Our target was ClpS from the Rhizobium/Agrobacterium group, an adapter protein that delivers substrates to the ATP-dependent Clp protease. The site was a largely helical surface, with hydrophobic side chains lying among charged ones, and the binder was a nanobody of 120 residues.

Here is the target sequence: MADDTVIDPKTKSKPKLERPKLYKVILLNDDYTPREFVIMVLKAVFRMSEETGLRVMMTAHRLGSCVVVVCARDIAETKAKEATDLGKEAGFPLMFTTEPEE

And here is the starting nanobody: QVQLQESGGGLVQPGGSLRLSCAASGSISRMNLMGWYRQTPGNQRELVATIIYSGNMYYADSLKGRFTISRENAENTVYLQMNSLKPEDTAIYYCKYIEFGSDGSYSRYWGQGTQVTVSS

Folding the sequences together gives this model.
């Protein structure tokens, strides 16, 4: 068999094709950040419509948190920090975190 | 573009009062935050108080009860009423304005600062 090659056990297979790891950006509910401000941040950082921002904010209020977007790690971390920093500058405890999508 | 004009600083004795004002001019969005920071030599600017267009406010914990922030939306002006002033309140007070655009943008503006000096 001309295509029977010696398979090197150490190489076994090419490194498996990895799916790009995606990360969730998650809005955490808090009782102090004004609703208007949360929506302003969602529109400015995540480019949400008014309607979508309201839905996300109300979901976080009802359930304790809401996924805002799923994207590449670097983008997720940058946007979460950007949005959290806007809250910090205003003095509100607004928090966006990231975690892997699994 | 937004321009900020601060006023109201000066020299005051301990226990005295001052009222700072900051007027924003230019094309102003109703989606904005205005506020005050202060800075002493050798230190970073620290947040004093903020207020959003709808009237919701924040105060730094150490200043609660002595300072009151308010705003006049028709004039796009924010005020800081400072009562029971202490020497430790001596600082340059900076007005800050954050505008949130409907196009998914936001911009930060700072005033030039106004000196508040509390000394006997």
């Amino acid at each position: 068999m001309a295509d029977d090659t010696v398979i090197d056990p150490k190489t076994k297979s090419k490194p498996k094709l990895e799916r790009p790891k995606l990360y969730k950006v998650i809005l955490l509910n808090d009782d102090y950040t004004p609703r208007e401000f949360v929506i302003m941040v969602l529109k400015a950082v995540f480019r949400m419509s008014e309607e979508t921002g309201l839905r996300v904010m109300m979901t976080a209020h009802r359930l304790g948190s809401c996924v805002v977007v799923v994207c590449a790690r670097d983008i997720a971390e940058t946007k979460a920090k950007e949005a959290t920093d806007l809250g910090k500058e205003a003095g509100f405890p607004l928090m966006f975190t990231t975690e892997p999508e699994e | 573009q937004v321009q900020l004009q601060e006023s109201g600083g000066g020299l005051v004795q301990p226990g005295g009062s001052l009222r700072l004002s900051c007027a924003a001019s230019g094309s102003i969005s109703r989606m904005n935050l205005m506020g005050w920071y202060r800075q002493t030599p050798g230190n970073q600017r620290e947040l004093v108080a903020t207020i959003i267009y709808s009237g919701n406010m924040y105060y730094a914990d150490s200043l609660k009860g002595r300072f009151t922030i308010s705003r006049e939306n028709a004039e796009n002006t924010v005020y800081l009423q400072m009562n029971s002033l202490k020497p430790e309140d001596t600082a340059i007070y900076y007005c800050k304005y954050i505008e949130f655009g409907s196009d998914g943008s936001y911009s930060r503006y700072w005033g030039q600062g106004t000196q508040v000096t509390v000394s006997s």

Every structure and binding effect that follows was predicted by computation, not measured. Numbering runs sequentially along each chain, without an antibody scheme.

In the starting model, the nanobody's CDR1 touched target Phe37, Met40, Lys43 and Ala90. CDR2 reached from target Pro34 and Glu36 to the loop at Gly91 and Phe92, while CDR3 met target residues including Ala44, Glu82, Leu86 and Glu89. A script chose the edits, always in the nanobody, and each mutant was built on and compared with the best design so far, which I will call the baseline.

The first mutant, p.Tyr58His with p.Arg108Ser, was predicted to bind less avidly than the baseline. In CDR2, histidine kept the tyrosine's contact with target Phe92 but traded Gly91 for Pro34. In CDR3, serine offered target Glu89 a hydrogen bond where arginine had made a salt bridge. The whole nanobody also shifted, and its Thr50 lost a hydrogen bond to the target backbone. The missing charge may have mattered, but we cannot separate the two edits.

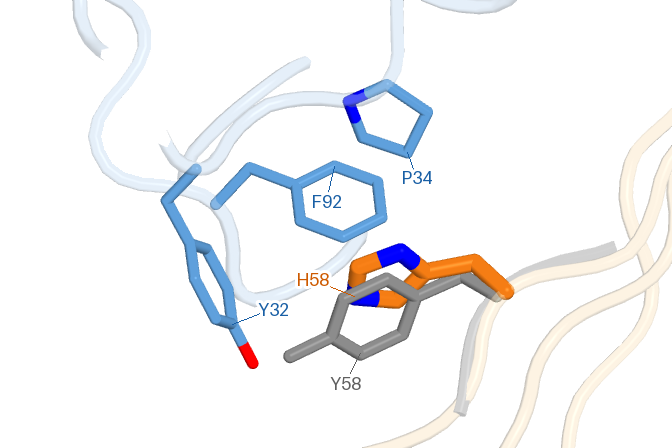
Here p.Tyr58His is shown near target Tyr32, Pro34 and Phe92, with the old binder laid onto the new pose, the old side chain gray, the new one orange and target residues blue. Here and below, any dashes link polar atoms that lie close in one sampled model; the text counts only contacts that most of the models share.

Per the model, p.Thr50Arg probably impaired recognition severely. This CDR2 threonine had rested against target Ala90 and hydrogen-bonded to its backbone. With arginine, the nanobody could not be placed reliably, so I can only infer that a long, charged side chain did not suit such a close approach.

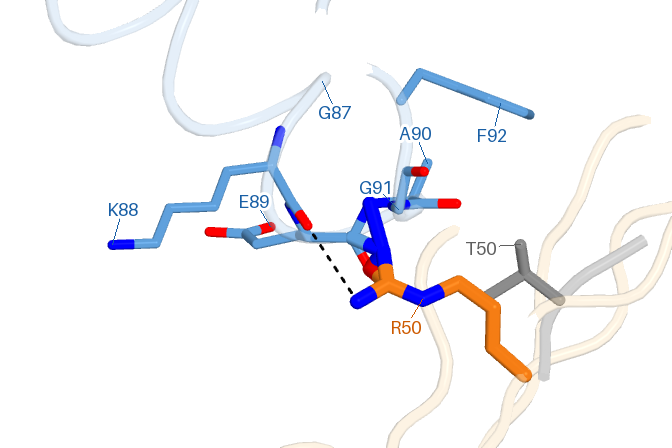
This is p.Thr50Arg beside the target stretch from Gly87 to Phe92.

With p.Arg108Asn in place, predicted engagement of ClpS was far worse than with the baseline. Arginine had both lain against target Glu89 and paired with its charge, whereas the short, neutral asparagine hardly reached it. Because this edit came alone, it suggested that reach, positive charge or both mattered here.

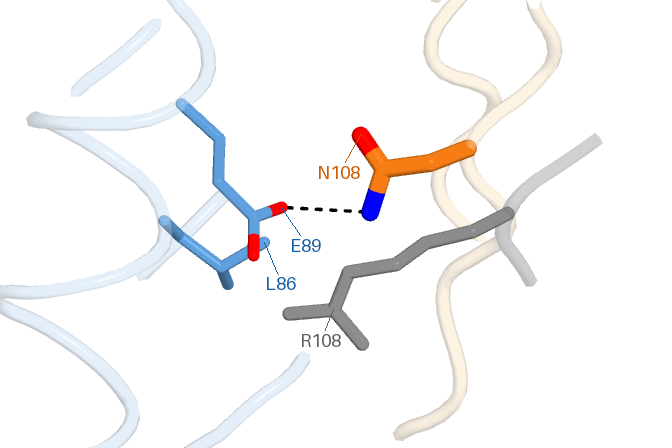
We see p.Arg108Asn with target Leu86 and Glu89.

The p.Leu33Tyr mutant was expected to bind far less avidly than the baseline. In CDR1, leucine had made nonpolar contacts with target Phe37 and Ala90. Tyrosine left Phe37 and lay against Glu89 and Ala90, hydrogen-bonding to their backbones. Notice that the new bonds did not rescue it, perhaps because a bulky ring was a poor replacement for that hydrophobic fit.

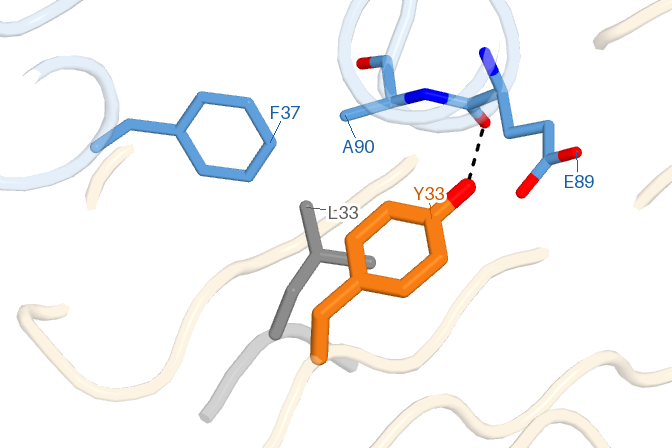
Target Phe37, Glu89 and Ala90 are drawn around p.Leu33Tyr.

According to the model, p.Tyr106Phe with p.Arg108Lys probably impaired recognition. Removing the hydroxyl from CDR3's Tyr106 removed its hydrogen bond to target Glu82, although the ring still touched Glu82 and Leu86 and now met Val45. Lysine preserved the salt bridge to target Glu89. Either conservative change, or both, could have carried the cost.

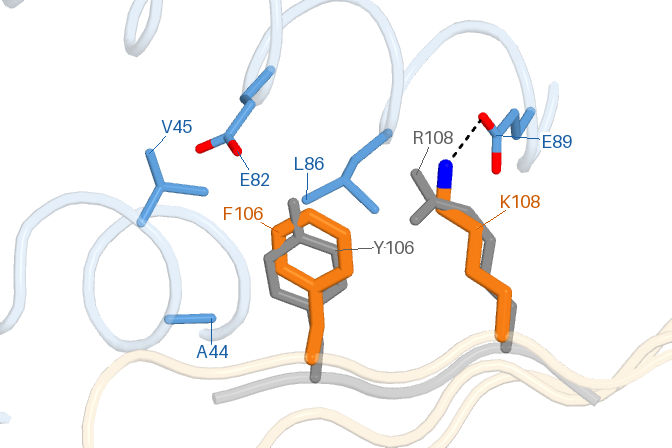
Here are p.Tyr106Phe and p.Arg108Lys with target Ala44, Val45, Glu82, Leu86 and Glu89.

With p.Tyr106Asn and p.Arg108Leu at those same positions, modelled engagement was far worse. No trustworthy arrangement of the complex emerged, so I have no new contacts to describe. Giving up both the ring against target Leu86 and the charge facing target Glu89 plausibly took too much from CDR3.

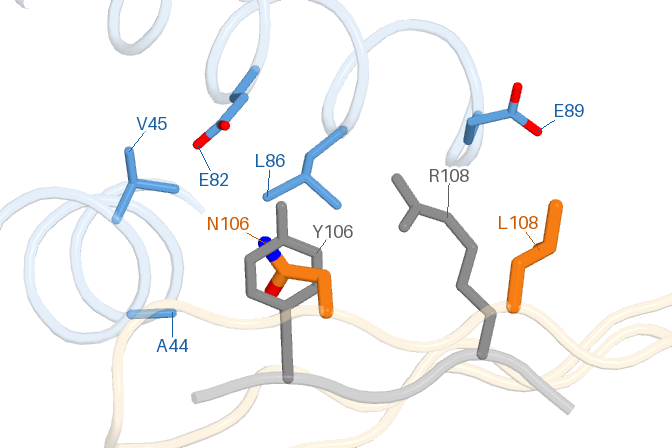
This view shows p.Tyr106Asn and p.Arg108Leu with target Ala44, Val45, Glu82, Leu86 and Glu89.

The p.Tyr106Glu mutant was predicted to bind less avidly than the baseline. Glutamate still touched target Leu86, but it put a negative charge near target Glu82, the tyrosine's former hydrogen-bond partner. Repulsion was a likely contributor, along with the loss of the ring.

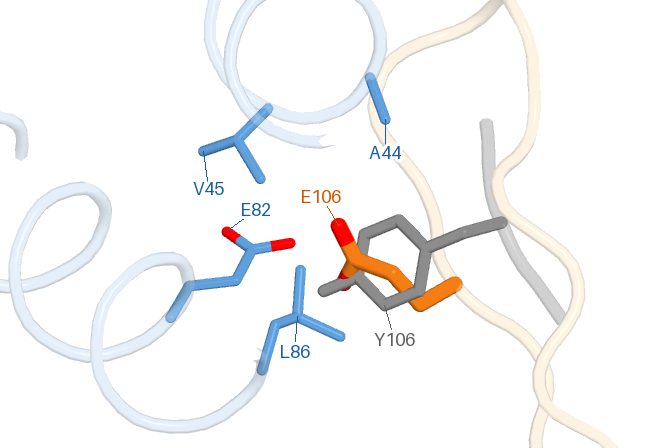
Target Ala44, Val45, Glu82 and Leu86 accompany p.Tyr106Glu.

Per the model, p.Lys96His with p.Tyr106Lys probably weakened recognition. The new Lys106 formed a salt bridge with target Glu82 and lay along Ala44, Val45 and Leu86. Elsewhere in CDR3, however, Lys96 had paired with target Glu89, which histidine only grazed. One salt bridge apparently did not make up for another, although losing the tyrosine may also have hurt.

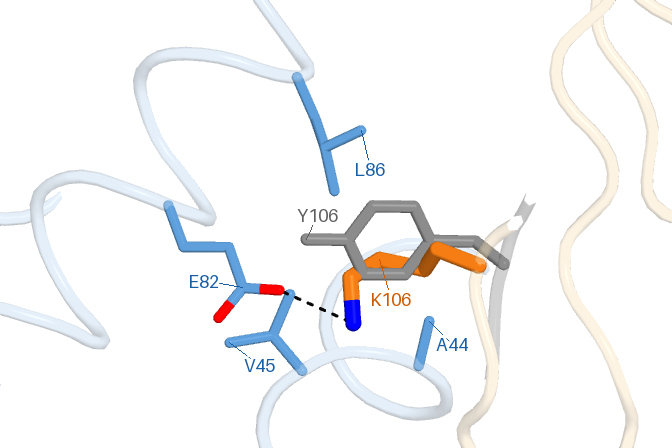
Here is p.Tyr106Lys with target Ala44, Val45, Glu82 and Leu86.

With p.Leu33Val and p.Tyr58Ala in place, ClpS was predicted to be engaged better, and this mutant became the baseline. Both smaller side chains kept their target partners: Phe37 and Ala90 for valine, Gly91 and Phe92 for alanine. The nanobody's Ile52 also gained contact with target Phe92. Trimming bulk may have let the surfaces settle together, but the credit belonged to the pair.

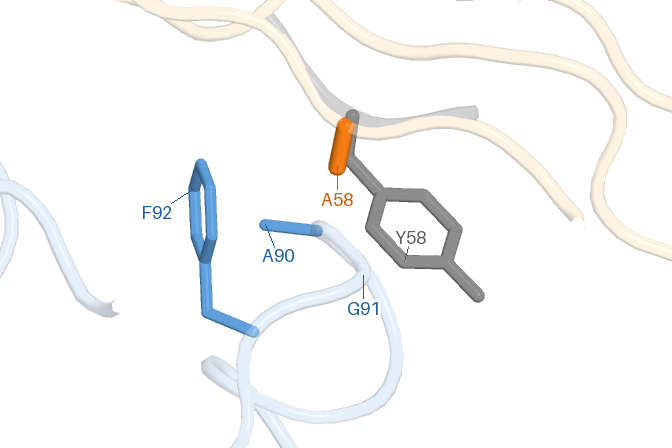
We see p.Tyr58Ala beside target Ala90, Gly91 and Phe92.

The p.Met31Ala mutant was expected to bind more avidly than that new baseline, and the edit was carried forward. In CDR1, alanine touched target Met40 as methionine had. The gains appeared over in CDR3, where Phe100 reached target Val41 and Tyr106 reached target Val45. My inference is that removing a long, flexible side chain let that loop sit more snugly on the helix.

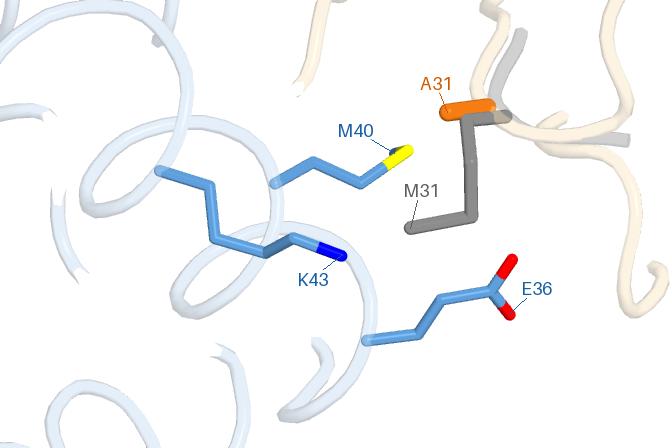
This is p.Met31Ala with target Glu36, Met40 and Lys43.

In the model, p.Tyr53Phe with p.Arg108Gly probably impaired recognition severely. Either ring at CDR2 position 53 merely brushed target Glu36. Glycine, though, gave up the salt bridge to target Glu89 and made no lasting contact, while the nanobody's Val33, Phe100 and Tyr106 each lost some packing. Given the earlier asparagine result, losing Arg108 was the likelier cause.

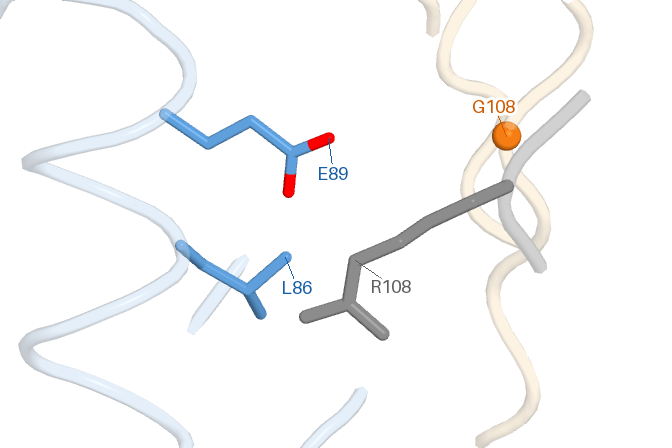
Target Leu86 and Glu89 are drawn beside p.Arg108Gly.

With p.Tyr53Thr and p.Asp103Asn in place, computed engagement was about as good as the baseline's, and neither edit was kept. Position 53 remained at the fringe of target Glu36. In CDR3, Asn103 made a backbone hydrogen bond with target Arg47, which aspartate had scarcely touched. Contact with target Met40 passed from the nanobody's Ala31 to its Asn32, with no evident net benefit.

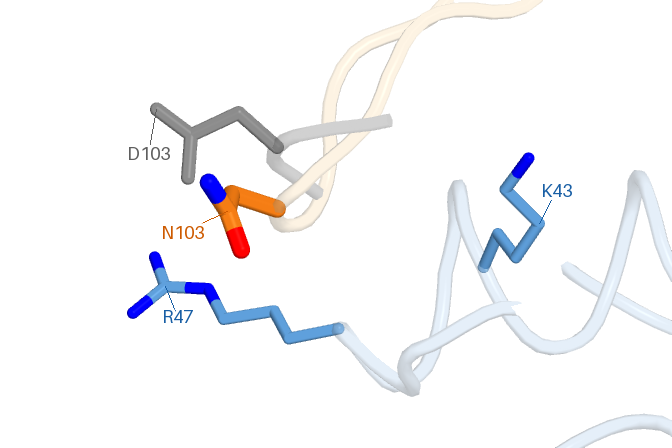
Here is p.Asp103Asn near target Lys43 and Arg47.

The mutant combining p.Asp103Glu and p.Ser105Gly was predicted to bind more avidly, and it became the baseline. Glutamate, like aspartate, only skimmed target Arg47, and glycine kept serine's backbone-to-backbone hydrogen bond with target Ala44. So the contacts did not explain the gain. Glycine allows unusual backbone angles and might have eased the CDR3 loop, but that is conjecture.

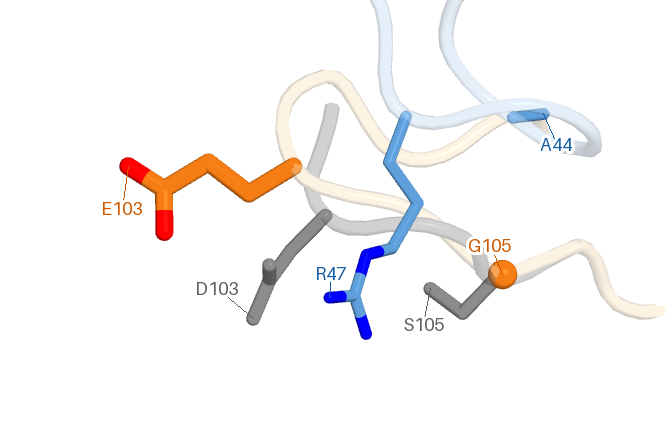
We see p.Ser105Gly and p.Asp103Glu with target Ala44 and Arg47.

Per the model, p.Ser54Tyr probably left recognition intact, and the baseline stood. The CDR2 serine had hydrogen-bonded to target Glu36, and tyrosine leaned against that residue instead. There seemed to be room for a ring here, with packing roughly compensating for the bond.

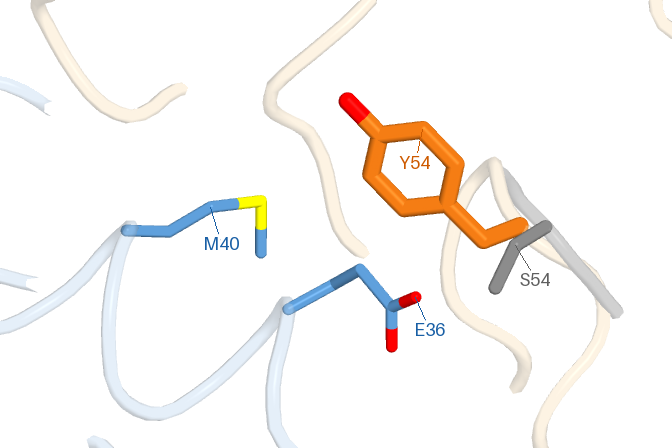
This view shows p.Ser54Tyr with target Glu36 and Met40.

With p.Ser102Asp and p.Arg108Lys in place, predicted engagement roughly matched the baseline, so neither was adopted. Serine in CDR3 had hardly met target Lys43 and Met48, whereas aspartate formed a salt bridge with Lys43. Lysine retained the charge pairing with target Glu89 but not arginine's packing, and the nanobody's Val33 lost touch with target Ala90. Gains and losses may have cancelled.

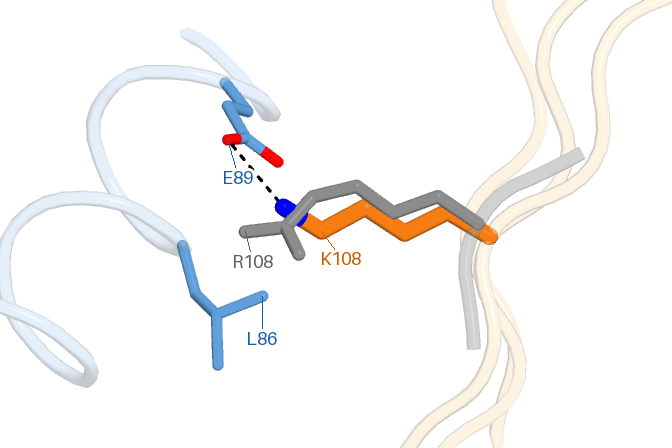
Here is p.Arg108Lys with target Leu86 and Glu89.

The mutant carrying p.Ile52Gly and p.Tyr106Phe was expected to bind much as the baseline did, and it was not retained. Glycine abandoned isoleucine's contacts with target Pro34, Glu36 and Phe92. Phenylalanine stayed against target Val45 and Leu86, but lost Ala44 and touched Glu82 without a hydrogen bond. A new backbone bond between nanobody Gly104 and target Lys43 may have helped, though the contacts did not fully explain this tolerance.

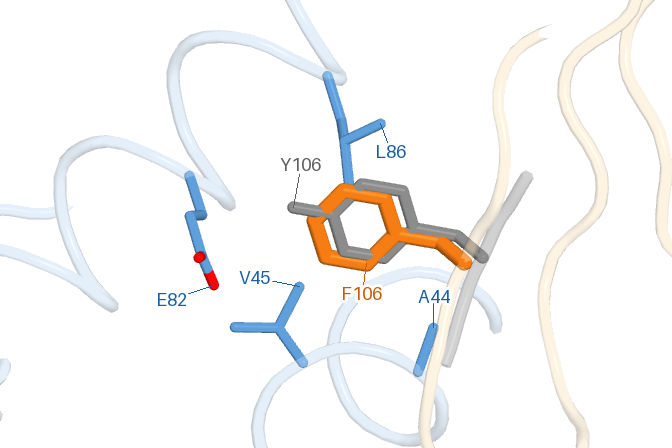
Target Ala44, Val45, Glu82 and Leu86 are drawn around p.Tyr106Phe.

According to the model, p.Ser54Asn with p.Phe100Pro probably damaged recognition badly. Asparagine preserved the hydrogen bond to target Glu36. But Phe100 had spanned target Phe37, Met40, Val41, Ala44 and Leu86, and proline reached only Met40. The nanobody's Tyr106 also lost its hold on target Val45 and its bond to Glu82. I suspect the proline, which both removed the aromatic ring and constrained the backbone, although it was never tested alone.

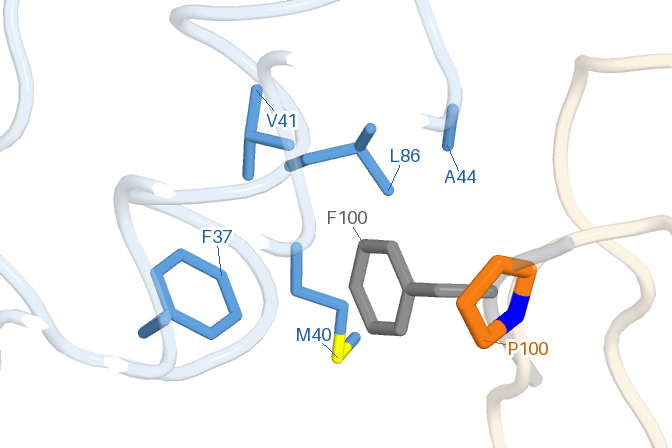
This is p.Phe100Pro among target Phe37, Met40, Val41, Ala44 and Leu86.

With p.Val33Leu and p.Ala58Asn in place, ClpS was engaged about as well in the model, and the baseline was unchanged. The restored leucine touched target Phe37 and Ala90, as valine had. Asparagine kept alanine's contacts with target Gly91 and Phe92 and added a hydrogen bond to the Gly91 backbone. Elsewhere, nanobody Ile98 gained target Leu86, while Ile52 lost target Phe92 and Phe100 lost target Val41, apparently an even exchange.

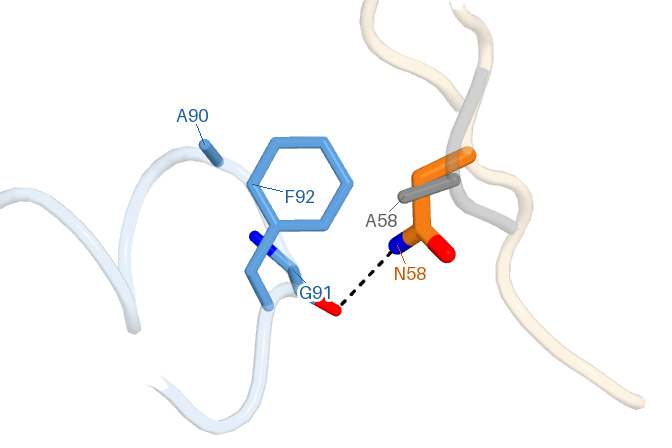
We see p.Ala58Asn beside target Ala90, Gly91 and Phe92.

That left the best design carrying p.Met31Ala, p.Leu33Val, p.Tyr58Ala, p.Asp103Glu and p.Ser105Gly. It was predicted to bind far better than the starting nanobody, and its interface was modelled with confidence.

Here is its sequence: QVQLQESGGGLVQPGGSLRLSCAASGSISRANVMGWYRQTPGNQRELVATIIYSGNMAYADSLKGRFTISRENAENTVYLQMNSLKPEDTAIYYCKYIEFGSEGGYSRYWGQGTQVTVSS

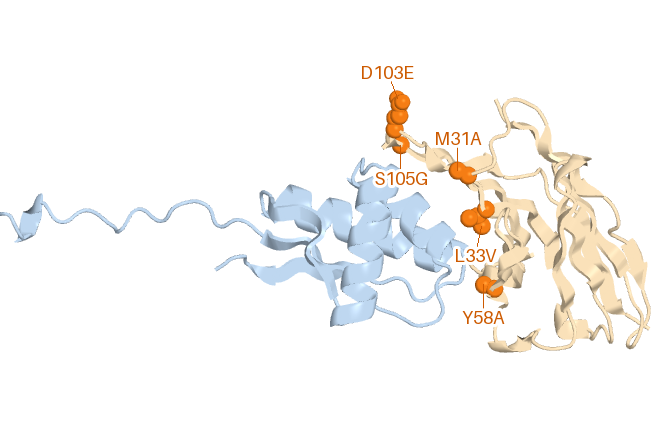
The whole final complex is shown with the target pale blue, the binder pale orange and the side chains that differ from the start as orange spheres.

So what did this target want from a binder? The predictions favored a CDR3 with a large hydrophobic side chain, Phe100, on the patch formed by target Phe37, Met40, Val41, Ala44 and Leu86. They favored long, positive side chains facing target Glu89, most clearly Arg108 and probably Lys96 too. At nanobody position 106, tyrosine supplied both packing and a hydrogen bond to target Glu82, while Gly105 held the backbone of target Ala44. Phenylalanine at 106 and lysine at 108 were each tolerated in one pairing, though they fared worse together.

Around that core, the predictions favored compact nanobody residues: alanine at 31, threonine at 50 against target Ala90, and an aliphatic side chain at 33 paired with a small one at 58. Positions 52, 53 and 54 appeared more forgiving. The things to avoid were tyrosine at 33, arginine at 50, an acid at 106, a short neutral residue at 108 and, probably, proline at 100. Extra hydrogen bonds or salt bridges were no guarantee of improvement, and the predicted gains came from mutants that shed bulk while keeping the central contacts.